# Fitting a minibinder to a surface of acids and tryptophans

A surface that mixes acidic side chains with exposed tryptophans poses an awkward chemical problem. The rings offer nonpolar area to cover, but covering it risks stripping water from nearby charges without giving them a new partner. A 78-residue helical minibinder faced such a site on its target, a DUF7684 family protein from Pseudomonadota.

Target sequence: MQYPGKVILVSTSAYQPERDAALLHELLQSKIELFCAVGADARSWEDALDWLLVTDYWDDSYSLITTAHPDESLEEVIEFAQSFHTSSGKAHEPEVLYRK

Starting binder: NKLSLKEIFEKLKDIFEEAEKEGKKNKEIAPEFAKILKENGATPKQAIRILFALVSPKGKELLEDLKEEEFDEIINAQ

Nothing here was measured experimentally; all structures and binding effects are computational predictions.

In the starting model, the binder's second and third helices supplied most of the interface, gathering largely nonpolar side chains around the target's Trp51, Val54 and Trp58, while binder Lys45 reached the acidic Glu46 and Asp50. Each variant made one change to the parent, meaning the best binder up to that point.

## 1. Pro44Val

My read on Pro44Val was a predicted loss in affinity. The proline, in binder helix 3, rested against the target's Asp47, Asp50 and Trp51. Valine kept those neighbours, although binder Leu37 lost touch with Trp51. The similar contacts suggest that proline's compact ring or its restraint on the backbone mattered.

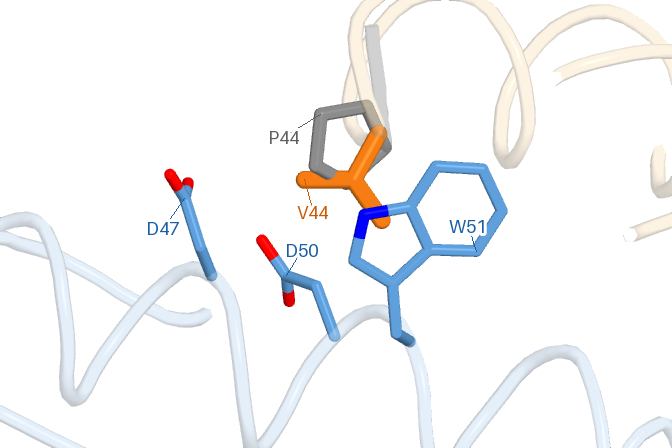
Pro44Val, with the old side chain in gray, the new one in orange, and target Asp47, Asp50 and Trp51 in blue. These views use one predicted model apiece and draw its polar contacts as dashes; the text follows the consensus of the predictions, so the two can differ.

## 2. Pro44His

The Pro44His variant was expected to bind far more weakly than the parent. The model could not place it reliably on the target, leaving no new contacts to interpret. An imidazole ring may have fitted poorly where proline had nestled between the target's aspartates and Trp51.

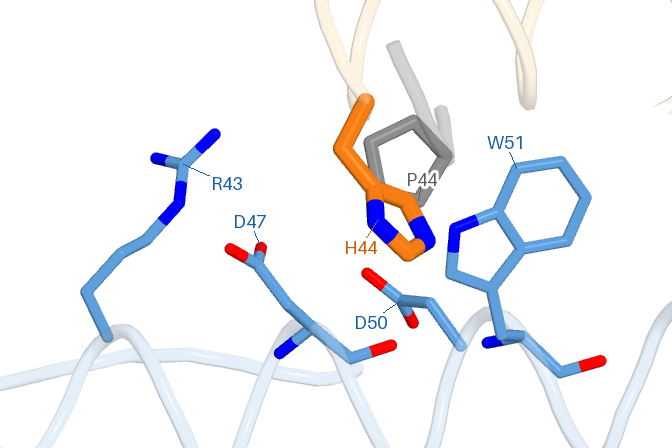
Pro44His beside target Arg43, Asp47, Asp50 and Trp51.

## 3. Pro44Gln

In the Pro44Gln variant, the binder's modelled hold on the target was much weaker. No dependable binding arrangement emerged. Branched, aromatic and flexible polar replacements had now all fallen short, pointing to something particular to proline, perhaps its suitability for the start of a helix.

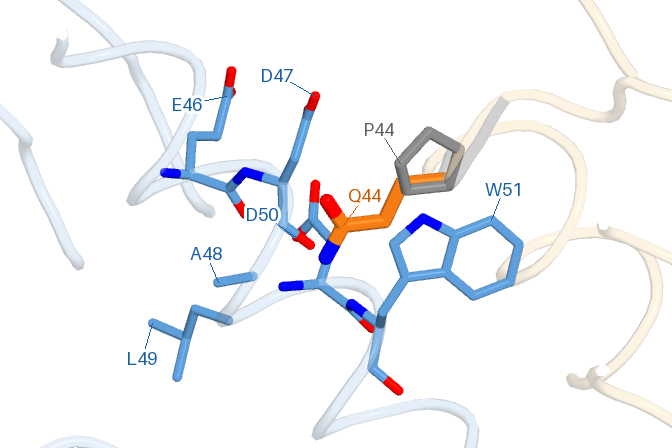
Pro44Gln laid onto the parent's pose, near target residues including Asp47, Asp50 and Trp51.

## 4. Leu37Ile

A note on Leu37Ile: it weakened predicted affinity. This helix 2 position touched target Trp51 with either side chain, and binder Ala47 even gained a contact with target Val54. The contacts did not explain the loss, though isoleucine's branch near the backbone may have suited this spot less well.

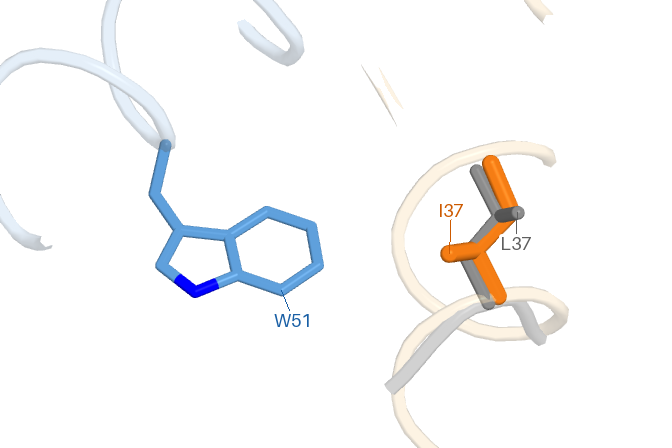
Leu37Ile next to target Trp51.

## 5. Lys45Tyr

Lys45Tyr probably impaired binding severely, according to the prediction. From helix 3, lysine had formed salt bridges with target Glu46 and Asp50 and hydrogen bonds with Thr66, including its backbone. The variant had no trustworthy placement, plausibly because a neutral aromatic ring could not replace the charged group at the centre of that network.

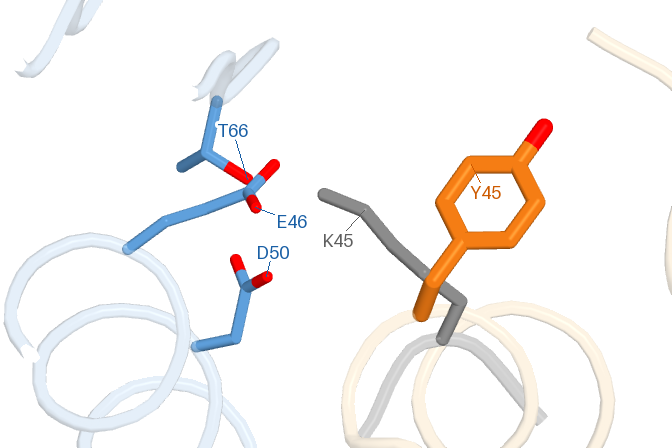
Lys45Tyr with target Glu46, Asp50 and Thr66.

## 6. Pro31Asn

When Pro31Asn was introduced into the parent, computed binding held about steady. Both residues, in helix 2, only grazed target Thr55. Elsewhere, binder Asn26 gained a hydrogen bond to target Asp60 and binder Ala34 met Val54, while binder Leu37 left Trp51. These shifts may have offset one another, and the change was not kept.

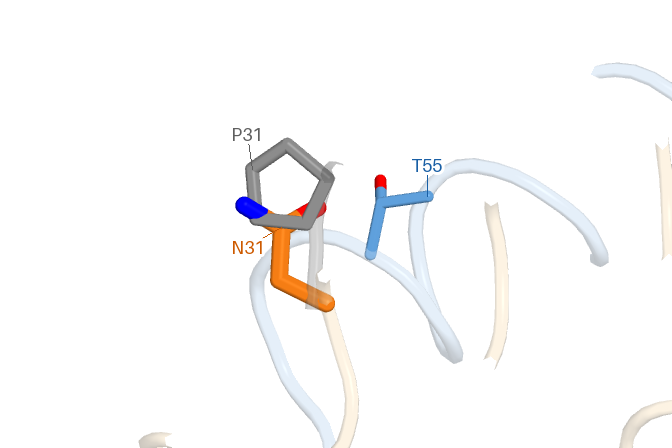
Pro31Asn near target Thr55.

## 7. Lys45Arg

I read Lys45Arg as a large loss in predicted affinity. Arginine preserved the positive charge, yet the model found no convincing way to seat the binder. Charge alone was apparently insufficient: the broad guanidinium group may not have fitted where lysine's small tip joined target Glu46, Asp50 and Thr66.

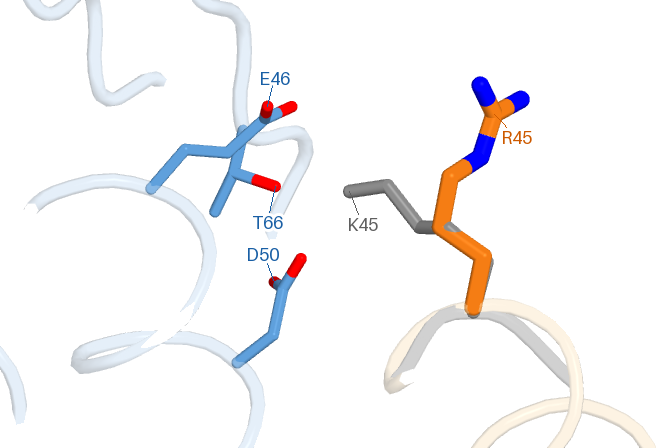
Lys45Arg alongside target Glu46, Asp50 and Thr66.

## 8. Lys45Thr

The Lys45Thr variant was predicted to show much weaker binding than the parent. Its position on the target was uncertain. Threonine can form hydrogen bonds, but it is short and uncharged, so it presumably could not stand in for lysine between the target's acids.

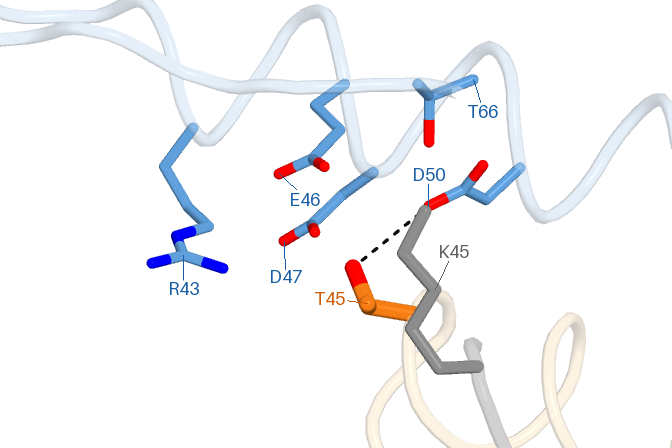
Lys45Thr with target Arg43, Glu46, Asp47, Asp50 and Thr66.

## 9. Phe52Arg

With Phe52Arg, the binder's predicted hold on the target was stronger. Phenylalanine in helix 3 had leaned on target Trp58, whereas arginine only brushed Leu53, Tyr62, Ser63 and Leu64. Such light contacts did not account for the gain, although a positive charge may have been welcome near this acidic surface. This variant became the parent.

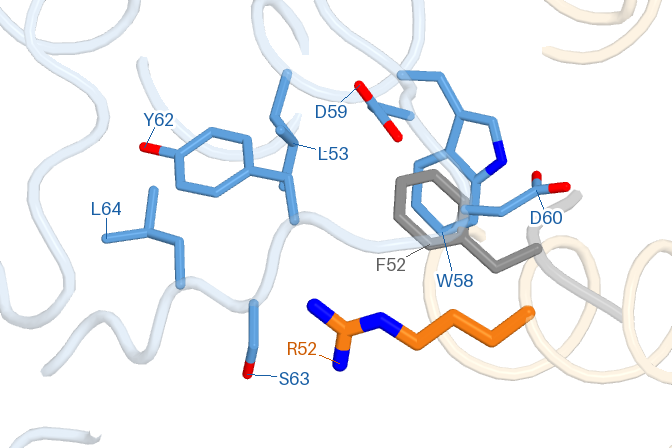
Phe52Arg among target Leu53, Trp58, Asp59, Asp60, Tyr62, Ser63 and Leu64.

## 10. Ala42Thr

As for Ala42Thr, it sharply weakened computed affinity. This binder loop position made only glancing contact with target Trp51 before and after, but binder Ala34 lost its contact with that ring. The larger, branched threonine may have disturbed the turn between helices 2 and 3; the contacts alone did not explain so large a drop.

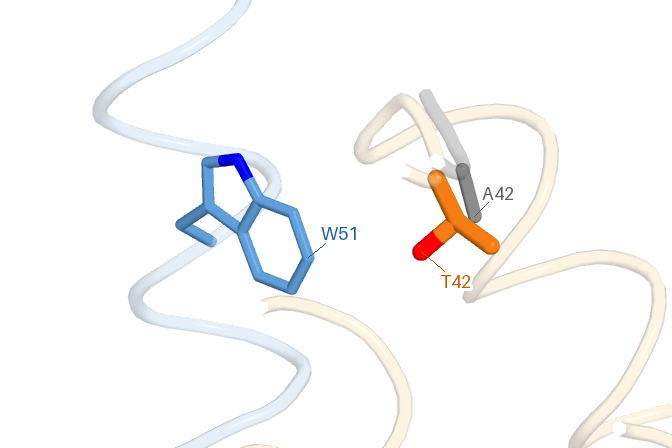
Ala42Thr beside target Trp51.

## 11. Asp72Glu

Asp72Glu probably made no real difference to binding, as modelled. Neither residue, in binder helix 5, had a lasting contact with the target. Lengthening a side chain away from the interface while keeping its charge seemed to matter little, and the parent stayed as it was.

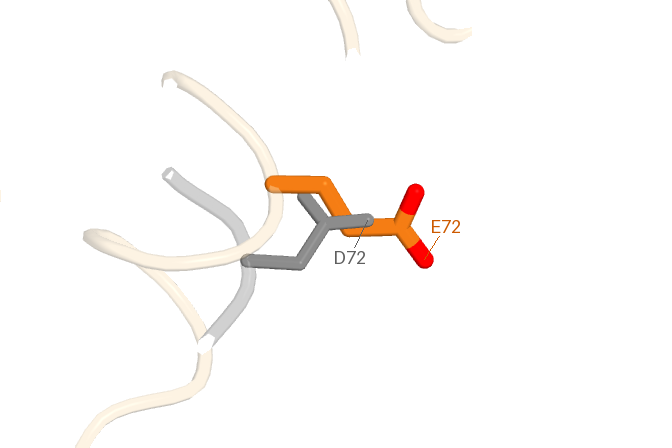
Asp72Glu, with no target residue close enough to be drawn.

## 12. Lys45Tyr with Arg52 present

When Lys45Tyr was introduced into the parent carrying Arg52, predicted binding declined steeply. Lysine had still been linking target Glu46, Asp50 and Thr66, and the tyrosine variant again could not be placed with confidence. The arginine farther along the helix apparently could not compensate.

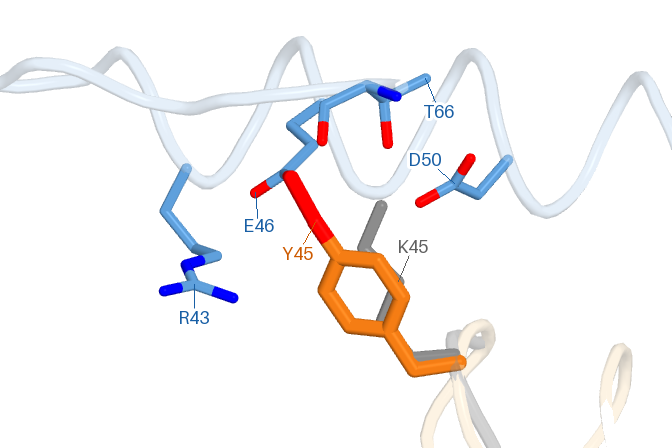
Lys45Tyr near target Arg43, Glu46, Asp50 and Thr66.

## 13. Pro44Leu

My reading of Pro44Leu was a major loss in expected affinity. Proline's fit against target Asp47, Asp50 and Trp51 gave way to an unresolved binding arrangement. Leucine is nonpolar and generally comfortable in helices, so the result strengthened the inference that this position depended on proline's particular geometry.

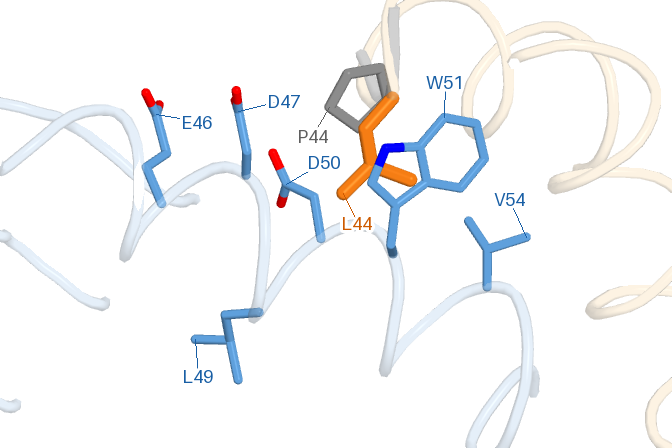
Pro44Leu laid onto the parent's pose, near target residues including Asp47, Asp50, Trp51 and Val54.

## 14. Val55Asn

The Val55Asn variant was expected to bind about on par with the parent. Valine in helix 3 had touched target Trp58 and Asp60, while asparagine retained only Asp60. Meanwhile, binder Lys27 met Trp58, and binder Ala30 and Ala34 met target Val54. Helix 2 may have made up for what helix 3 gave away. The change was not carried forward.

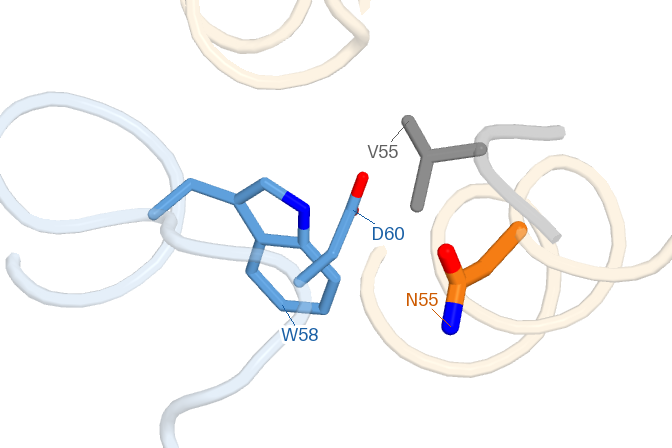
Val55Asn with target Trp58 and Asp60.

## 15. Leu51Ile

In the Leu51Ile variant, the binder's computed hold on the target was stronger. Leucine in helix 3 had contacted target Val54 and Trp58, and isoleucine kept only Trp58. Along helix 2, Asn26 and Pro31 settled against target Asp60 and Thr55, respectively, and Ala34 traded target Trp51 for Val54. Binder Val55 left Asp60, and Lys45 lost its packing against Asp50 but retained the salt bridge.

Since leucine and isoleucine are isomers, the gain likely came from shape, perhaps by letting helix 2 sit better on the target. This variant became the parent.

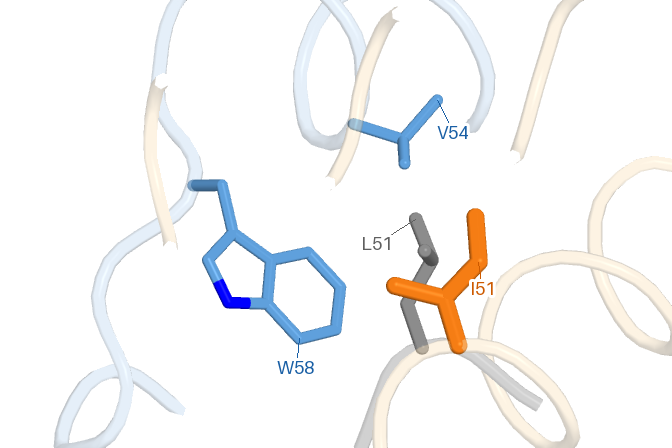
Leu51Ile beside target Val54 and Trp58.

## 16. Lys45Glu

A note on Lys45Glu: it greatly weakened predicted affinity. Lysine had retained its bonds to target Glu46, Asp50 and Thr66, whereas glutamate yielded no reliable complex. Repulsion from the acids may have contributed, but neutral and positive replacements had also fared badly, so losing lysine's specific fit was the likelier common cause.

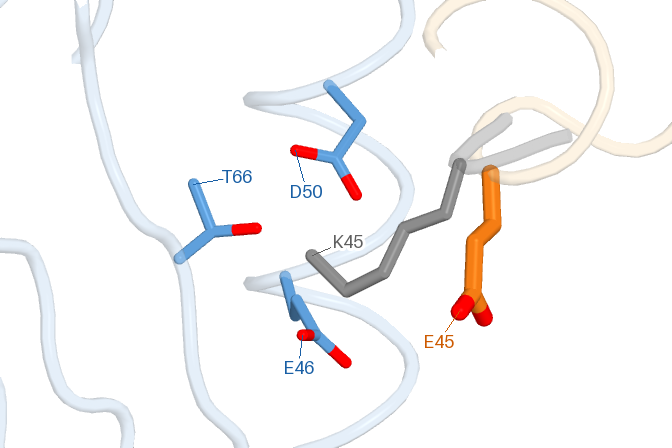
Lys45Glu with target Glu46, Asp50 and Thr66.

## What the target asked of a binder

The best design carried Phe52Arg and Leu51Ile. It was predicted to bind far better than the starting binder, and its interface was modelled with confidence.

Final binder: NKLSLKEIFEKLKDIFEEAEKEGKKNKEIAPEFAKILKENGATPKQAIRIIRALVSPKGKELLEDLKEEEFDEIINAQ

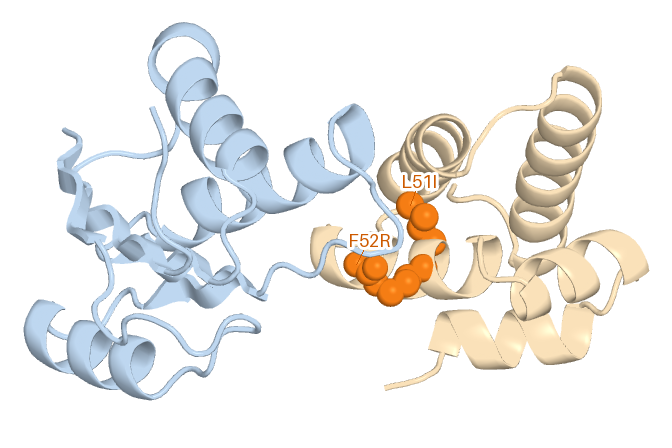
The final complex, with the target in pale blue, the binder in pale orange, and the side chains from Leu51Ile and Phe52Arg as orange spheres.

At the acidic end of the site, the predictions favored a precise pair of binder residues: Pro44 against target Asp47, Asp50 and Trp51, and Lys45 bonded to Glu46, Asp50 and Thr66. Every replacement tried at either position fared worse, even arginine for lysine.

Across the rest of the site, they favored covering the tryptophans with aliphatic groups, including the long side chains of lysine and arginine. Binder Lys38 and Ala47 lay against target Trp51, while Lys27, Ala30, Ile48, Ile51, Arg52 and Val55 surrounded Trp58. Isoleucine was preferred to leucine at binder position 51, and arginine to phenylalanine at 52. Binder Asn26 added a hydrogen bond to target Asp60, with Pro31 and Ala34 resting on Thr55 and Val54.

The models tolerated asparagine at binder position 31 or 55 and glutamate at 72. They argued against replacing Pro44 or Lys45, and against placing the beta-branched Ile37 or Thr42 beside the target's Trp51.